Researcher: The target is a GntR family transcriptional regulator/aminotransferase from Pseudomonadota, possibly a single domain of it.

Target sequence: MRDTLELQQGAMLAAAARYFPAATRVTRPAGGYFLWFEFPEQVDSLQVFQMALAQGISLAPGPIFSASQRFKNCARLNYGTPWDERSEQAMAMLGRIIASF

Starting minibinder: DDDDFDLDDDGDVDEDKLINLAETKREYRAMVNLLIQMFKDGLISKKIFKNQIKVLLKFYRRDKIQTPEEEKKIVKEVKDVIKKNQ

Modelled complex:
Amino acid sequence: MRDTLELQQGAMLAAAARYFPAATRVTRPAGGYFLWFEFPEQVDSLQVFQMALAQGISLAPGPIFSASQRFKNCARLNYGTPWDERSEQAMAMLGRIIASF
Amino acid sequence: DDDDFDLDDDGDVDEDKLINLAETKREYRAMVNLLIQMFKDGLISKKIFKNQIKVLLKFYRRDKIQTPEEEKKIVKEVKDVIKKNQ
């Protein structure tokens, strides 16, 4: 189980490198099963969230983490579920959505 | 009224594509508030809204960070929002 989480984190990082814009930054918070992504400045993560929901993909858009709704180009993704082809396809779809900005 | 939202109804829930929802009570509340606002603003359909709330609450149950009382309050709030914002 614990070794599985390391593999899942690596898979998400690799998928982000493959599909997300090159300028995307990623942070690994201590604890939890999350990665924090900062997309290019023009990306609106609330709109990404809305567009992703239409594809059955959920993420935590950055503005929910600030009372003043900062972090407009950021999102938190969870790698705590088993990685499979659907996970890969979801990351690819997110990449397409992010690139549309 | 009650037919518009039933948490125990396993209809159109698609959990296979979930990447991230929430970790804490505060984050869950923030996500519920976000979904309510998006639905009120016409940015998501009633079907998507109901499905995403069900998914959130199922994960909240799984992670054992809510009580049945807290869940009931959220369900009541969601039903009221749906009734007012057909």

Every structure and binding outcome here is computed, and nothing is measured. In the first round, what does K17Q+M31V do to the binder?

Modeller: It is expected to be a weaker binder than the start, which remains the baseline. Originally, binder Met31 rests against target Phe49 and Ile64, while binder Lys17 only grazes the target loop from Gly56 to Ser58. The variant cannot be placed reliably. Valine may be too short to fill methionine's space, though the two mutations are not separated.

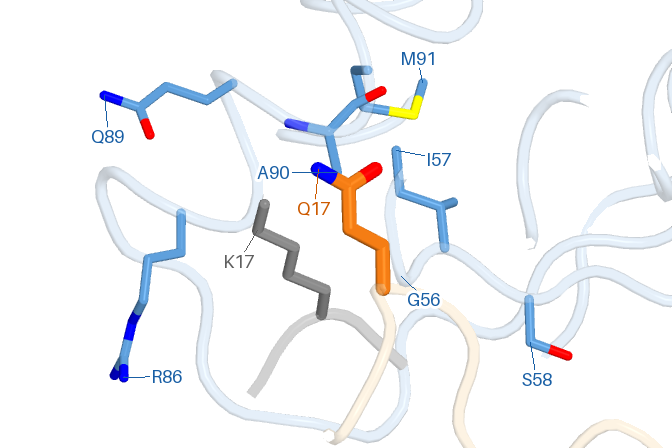
K17Q is overlaid on the earlier pose near target Gly56, Ile57 and Ser58, with the old side chain gray, the new one orange and target residues blue. Throughout, dashed lines are the polar contacts of just the one model drawn; a bond that most other predictions lack is treated as absent in the text.

Researcher: What about N51R+F59I, in the binder's second helix?

Modeller: This is expected to be a stronger binder, and it becomes the baseline. Neither position holds a consistent target contact before or after, and binder Asn20 stops touching target Asn78. The contacts don't explain the gain.

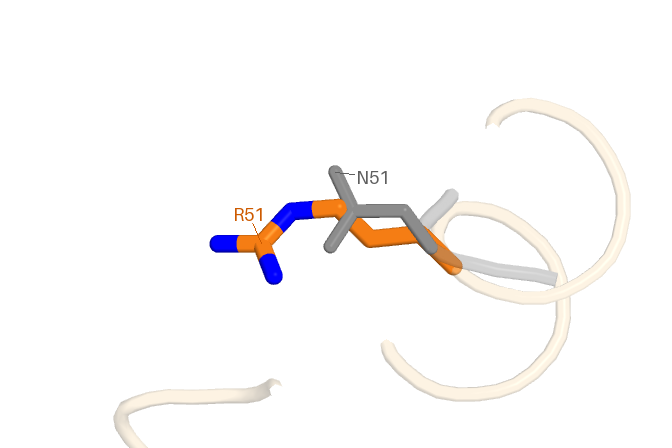
N51R is shown with no target residue near enough to draw.

Researcher: And adding E27D+Q52L?

Modeller: A much stronger binder is expected, so both carry forward. Binder Asp27 keeps the salt bridge to target Arg76 and lies against Ile64 instead of Phe65. Where binder Gln52 met only target Leu53, leucine covers Gln50, Leu53 and Ala54, plausibly a better match for this largely nonpolar patch.

The binder also shifts. Its Ile19 gains backbone-to-backbone hydrogen bonds with target Gly56 and Ser58, and its Asp16 backbone bonds to target Arg86, while some contacts go, including binder Met31 with target Ile64. Neither mutation can take the credit alone.

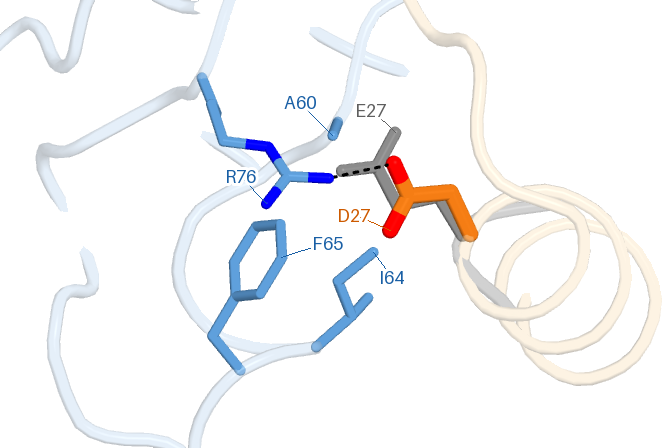
E27D appears near target Ile64, Phe65 and Arg76, with the old binder overlaid on the new pose.

Researcher: How does D16Y+E23D+D27E+L52H compare with that baseline?

Modeller: It is expected to be a far weaker binder. Binder Tyr16 touches target Gly56 and loses the bond to Arg86. Binder Asp23 meets target Phe34, and binder Glu27 still pairs with target Arg76. Binder His52 keeps target Leu53 and bonds to Ser58, but gives up Gln50 and Ala54. As the pose moves, the backbone bonds to target Gly56 and Ser58 pass from binder Ile19 to Lys17 and Asn20, a slip that may contribute to the loss.

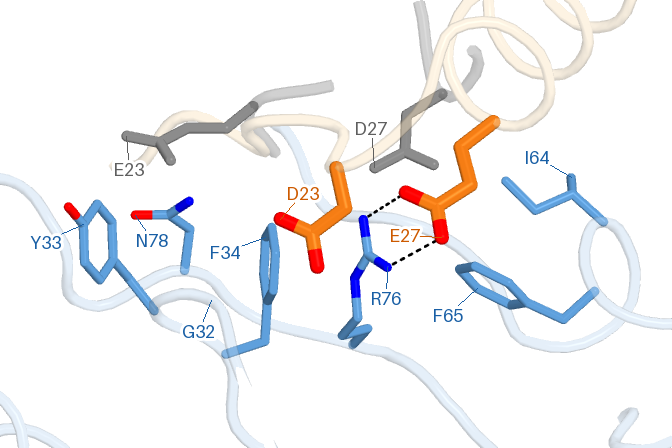
D27E and E23D are shown with target Phe34, Phe65, Arg76 and Asn78.

Researcher: What happens with D1S+E23F+D27E+I59N?

Modeller: The prediction is a weaker binder, so the baseline holds. Binder Ser1 has no stable contact, and Phe23 settles against target Asn78 and Thr81. Binder Asn59 turns a faint contact into hydrogen bonds with target Gly56 and Ser58. Binder Glu27 keeps its salt bridge but again trades target Ile64 for Phe65. That fits a preference for the shorter aspartate without proving it, and shows that extra hydrogen bonds need not improve a design.

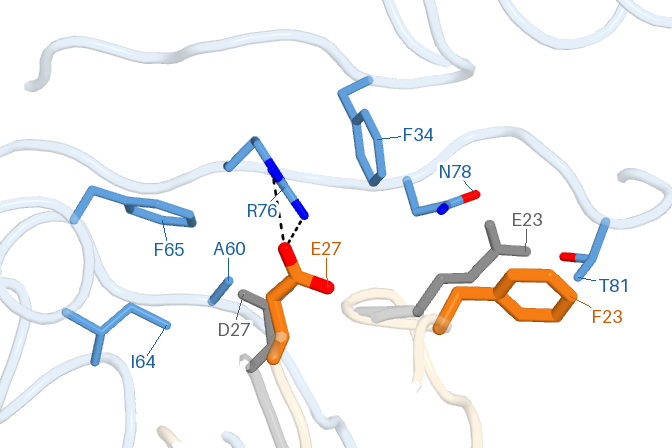
D27E and E23F are drawn beside target Phe65, Arg76, Asn78 and Thr81.

Researcher: The next round is L21Q+E23F+L34F+L56F. How does it fare?

Modeller: That variant is expected to be a much weaker binder, and its position on the target is uncertain. In the baseline, binder Leu21 nestles against target Ile57 and Leu77, binder Leu34 against target Leu46 and Phe49, and binder Leu56 against target Leu53, while binder Glu23 hardly engages. Glutamine may be too polar for the first site, or the phenylalanines too bulky for theirs.

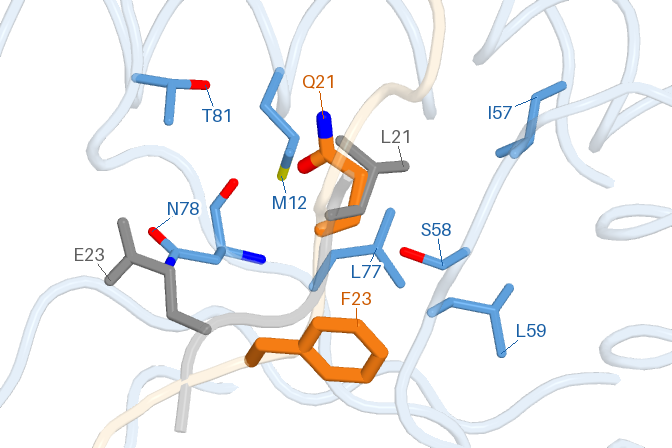
L21Q and E23F appear among target Ile57, Leu77, Asn78 and Thr81.

Researcher: And N20I+D27G?

Modeller: A far weaker binder is expected here too. Binder position 20 only skims target Ser58 with either side chain, but binder Gly27 loses both the salt bridge to target Arg76 and the contact with Ile64. That loss seems the likelier cause, and glycine may also loosen the binder's first helix.

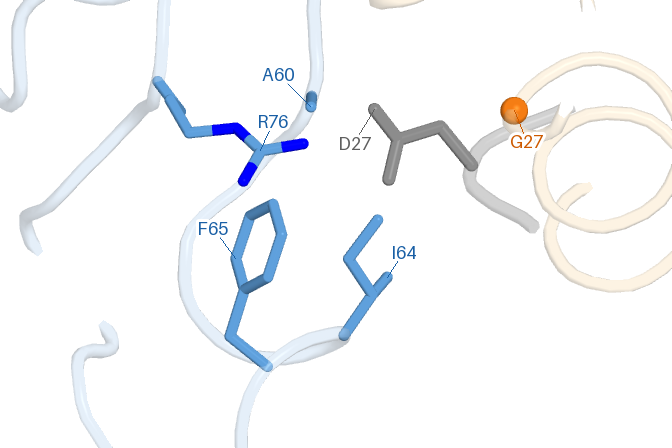
D27G is shown facing target Ala60, Ile64, Phe65 and Arg76.

Researcher: What comes of M38I+I44K?

Modeller: The pair is expected to make a much weaker binder. Binder Met38 lies against target Gln50 in the baseline, with binder Ile44 just brushing it, and the variant has no dependable placement. Isoleucine branches close to the backbone and lysine adds a charge, so either could upset packing at this edge.

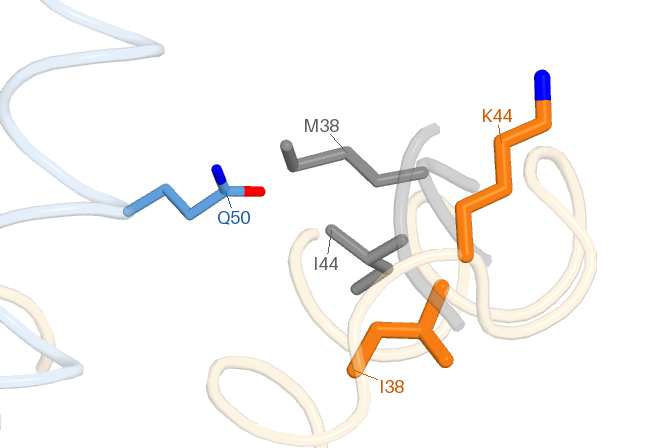
M38I and I44K are overlaid on the earlier pose beside target Gln50.

Researcher: How about D1S+I19V+E23K+I48E?

Modeller: This one is expected to be a stronger binder, and all four mutations join the baseline. Binder Val19 does what isoleucine did, pairing its backbone with target Gly56 and Ser58 and touching Arg86 and Ala90. Binder Glu23 only grazed the surface, whereas Lys23 lies along target Asn78 and hydrogen-bonds to Thr81. Next to it, binder Thr24 gains contact with target Phe34.

Binder Glu48 now just reaches target Gln50 and Ala54, and binder position 1 still has no lasting contact. The closer fit around binder Lys23 is a plausible explanation, though no variant isolates it.

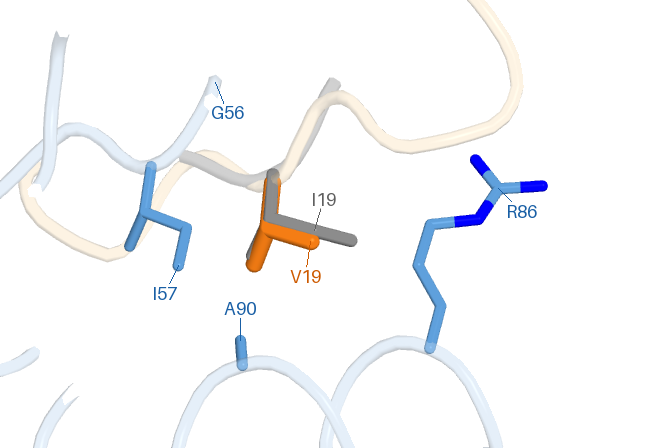
I19V is drawn with target Gly56, Ile57, Arg86 and Ala90.

Researcher: From there, what does A30L+L56F give?

Modeller: It is expected to be a far weaker binder. Binder position 30 still meets target Ile64, and binder position 56 still meets target Leu53, so the contacts offer no clear reason. Both side chains grow without finding new partners, which might mean crowding.

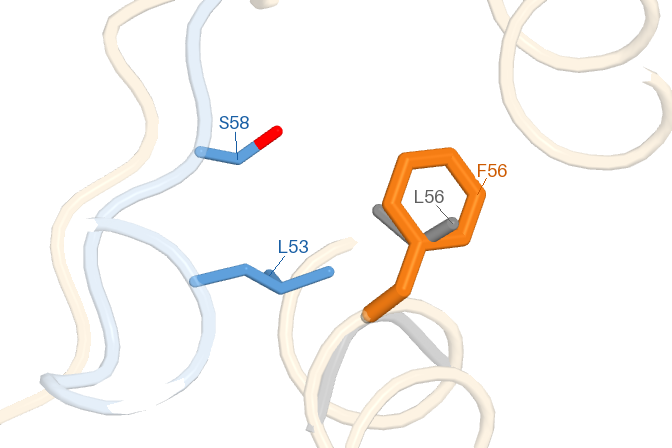
L56F is shown next to target Leu53 and Ser58.

Researcher: And K17S+V19S+A30Y+M38T?

Modeller: The expectation is a much weaker binder, with no trustworthy bound arrangement. Binder Lys17 was marginal, but Ser19 removes the nonpolar group that sat against target Arg86 and Ala90. Binder Tyr30 puts a large ring where alanine met target Ile64, and binder Thr38 shortens the reach toward target Gln50. Any of these could matter.

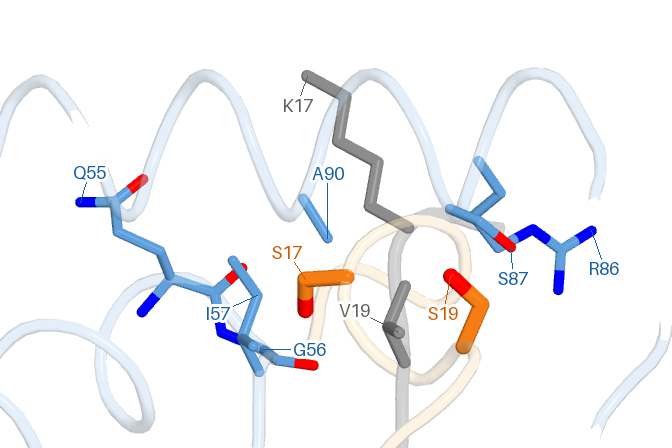
V19S and K17S are overlaid on the earlier pose near target Gln55, Gly56, Arg86 and Ala90.

Researcher: What is predicted for V19P+M31L?

Modeller: A far weaker binder, and one that cannot be positioned with confidence. Binder Val19 bonds through its backbone to target Gly56 and Ser58. Proline has no amide hydrogen and restricts the backbone, so it probably disrupts that pairing. Replacing binder Met31, which touches target Phe49, may add to the cost.

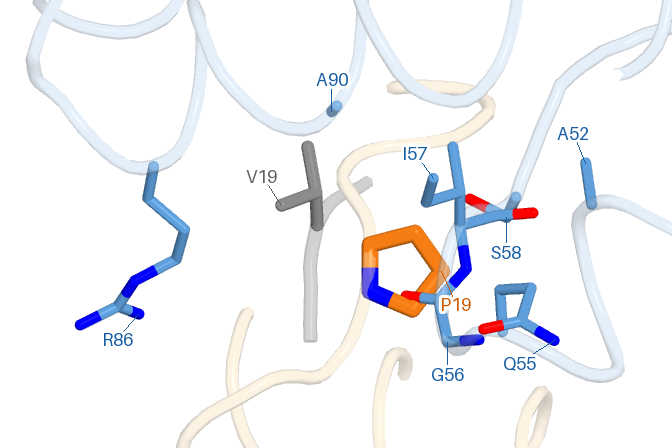
V19P is overlaid on the earlier pose beside target Gly56, Ile57 and Ser58.

Researcher: How does N20S+L21R turn out?

Modeller: It is expected to be a much weaker binder, although the hydrogen bonds survive. Binder Ser20 bonds to target Ser58 as asparagine did. Binder Arg21 keeps the backbone pairing with target Ser58 and Asn78, and even adds a bond to the Asn78 backbone. It exchanges target Ile57 for Met12 while staying against Leu59 and Leu77. The likely penalty is a charge placed among hydrophobic side chains.

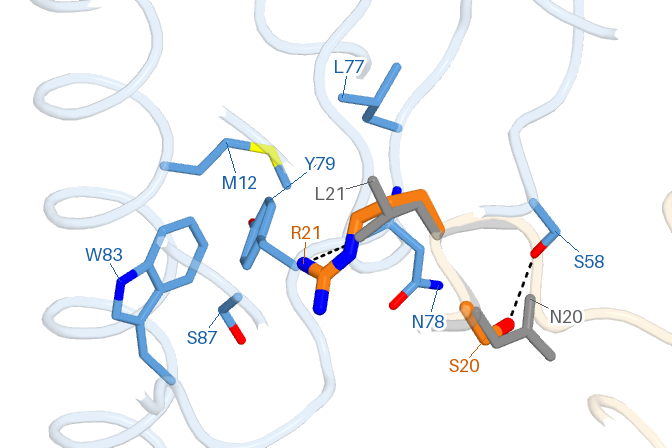
L21R and N20S appear with target Met12, Ser58, Leu77 and Asn78.

Researcher: And the round with N20L+T24V?

Modeller: A far weaker binder is the prediction. Binder Leu20 loses the hydrogen bond to target Ser58 and sits against Tyr33 and Phe34 instead. Binder Val24 leaves target Phe34 and only brushes Asn78. The pose changes, and binder Val19 loses its backbone bonds to target Gly56 and Ser58. A polar side chain at binder position 20 may therefore help keep the loop aligned.

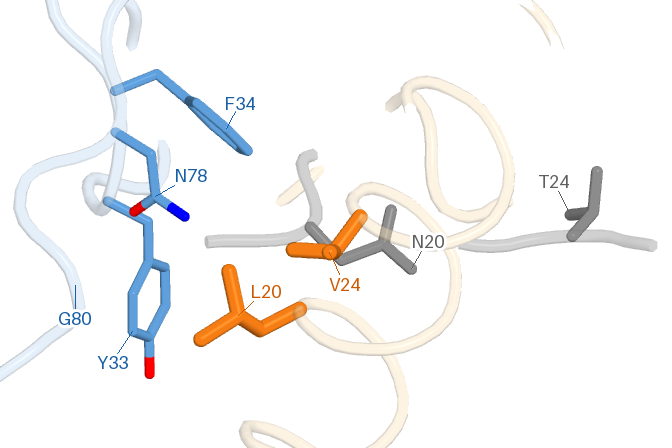
N20L and T24V are shown near target Tyr33, Phe34 and Asn78, with the old binder overlaid on the new pose.

Researcher: What about N20E+I44V?

Modeller: That is also expected to be a much weaker binder, and no reliable pose emerges. Glutamate is longer than binder Asn20 and charged, so it may not reproduce the bond to target Ser58. Valine trims binder Ile44, which in this baseline rests on target Gln50. Their effects can't be told apart.

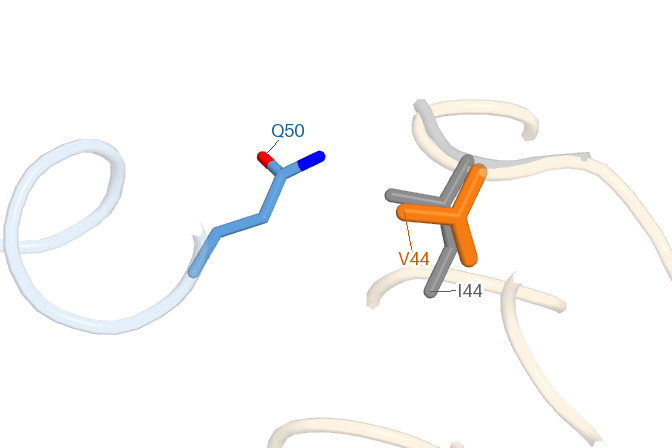
I44V is overlaid on the earlier pose next to target Gln50.

Researcher: Where does A22W+D27W+L34V+L35M land?

Modeller: It comes out as a far weaker binder in the prediction. Binder Trp22 extends beyond alanine's partner, target Leu59, to Ala60, Phe65 and Arg76. Binder Trp27 covers target Ile64 and Phe65 but forfeits the Arg76 salt bridge. Binder Val34 and Met35 keep the same partners, while binder Lys23 and Thr24 let go of target Thr81 and Phe34. The added aromatic surface apparently fails to repay the lost polar interactions.

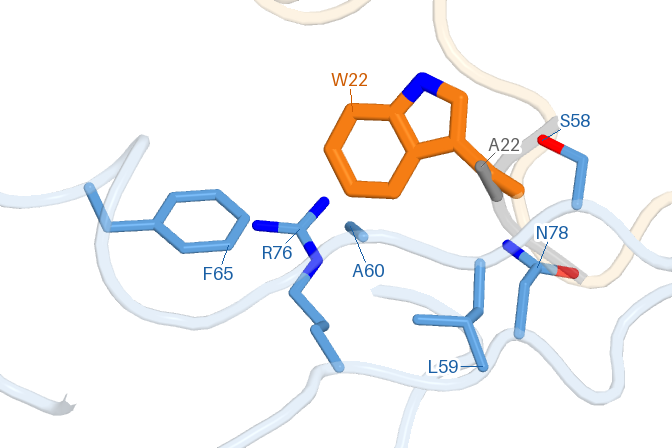
A22W is drawn among target Leu59, Ala60, Phe65 and Arg76.

Researcher: What follows from D16W+L21E+L34M+L35M?

Modeller: This variant is expected to be a much weaker binder, with its placement unresolved. Binder Glu21 puts a charge where leucine met target Ile57, Leu59 and Leu77, echoing the glutamine and arginine variants. However, binder Asp16, whose backbone bonds to target Arg86, also changes, as do both binder leucines against target Phe49, so the cause is not isolated.

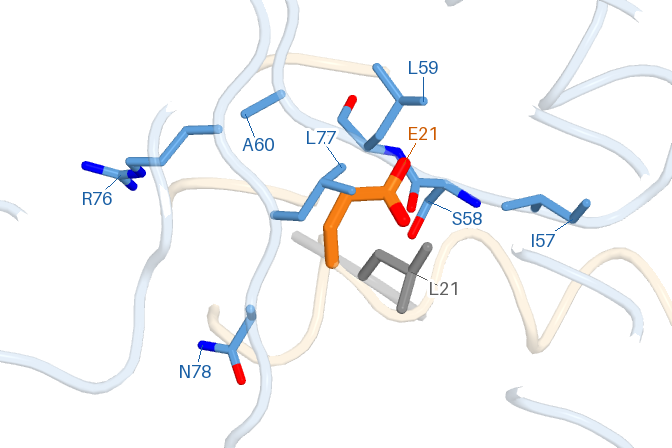
L21E is overlaid on the earlier pose among target Ile57, Leu59 and Leu77.

Researcher: And A22L+E48R?

Modeller: Against the baseline, it is expected to be a far weaker binder, and its pose is too uncertain to read. Binder Ala22 sits against target Leu59, where a larger residue may displace the loop, consistent with the tryptophan variant. Binder Glu48 only skims target Gln50 and Ala54, though reversing its charge could still contribute.

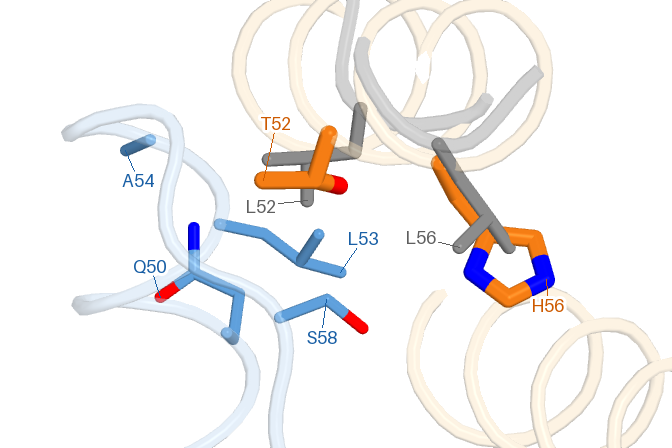
L52T and L56H, the mutations of a separate round, are shown with target Gln50, Leu53, Ala54 and Ser58.

Researcher: What does L52T+L56H do, as the round that comes just before A22L+E48R on the same baseline?

Modeller: It is expected to be a much weaker binder. Binder Thr52 keeps target Leu53 and Ala54 and adds Gln50, and binder His56 still meets target Leu53. The partners persist, but these more polar side chains probably cover that hydrophobic spot less well than the leucines did. Neither this pair nor A22L+E48R carries forward.

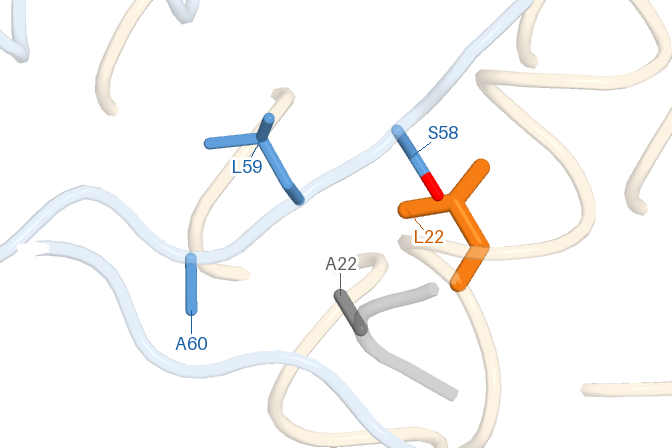
A22L is overlaid on the earlier pose beside target Ser58, Leu59 and Ala60.

Researcher: Which design is best overall?

Modeller: The one carrying D1S+I19V+E23K+E27D+I48E+N51R+Q52L+F59I. It is expected to be a far stronger binder than the start, and its interface is predicted with confidence.

Final sequence: SDDDFDLDDDGDVDEDKLVNLAKTKRDYRAMVNLLIQMFKDGLISKKEFKRLIKVLLKIYRRDKIQTPEEEKKIVKEVKDVIKKNQ

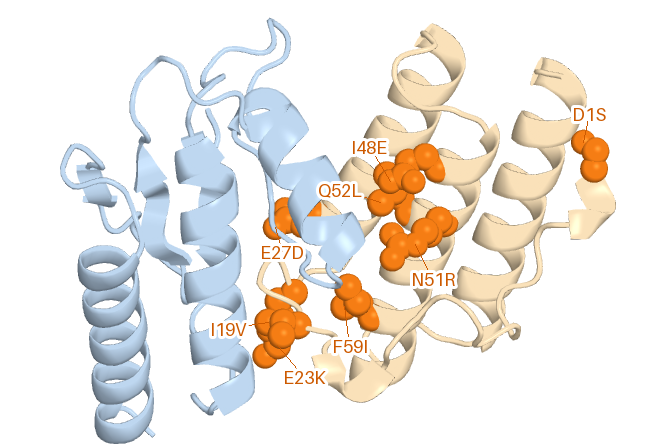
The whole final complex shows the target in pale blue and the binder in pale orange, with side chains that differ from the start as orange spheres.

Researcher: So what does this target want from a binder?

Modeller: The predictions favor a binder loop whose backbone pairs with target Gly56, Ser58 and Asn78. In that loop they prefer valine or isoleucine at 19, asparagine at 20 to bond with target Ser58, and leucine at 21 against target Ile57, Leu59 and Leu77. The best design follows these with a small Ala22 and a Lys23 that reaches target Thr81.

On the binder's helices, they favor Asp27 opposite target Arg76, a small Ala30 against target Ile64, and the nonpolar Met31, Leu34, Leu35, Leu52 and Leu56 over the target helix bearing Leu46, Phe49 and Leu53. Binder Met38 and Ile44 close the edge at target Gln50.

The things to avoid in the binder are proline or serine at 19, polar or charged residues at 21, bulk at 22 and 30, loss of the acid at 27, and polar or aromatic replacements for Leu52 and Leu56. Because every round combines mutations, each of these preferences remains an inference.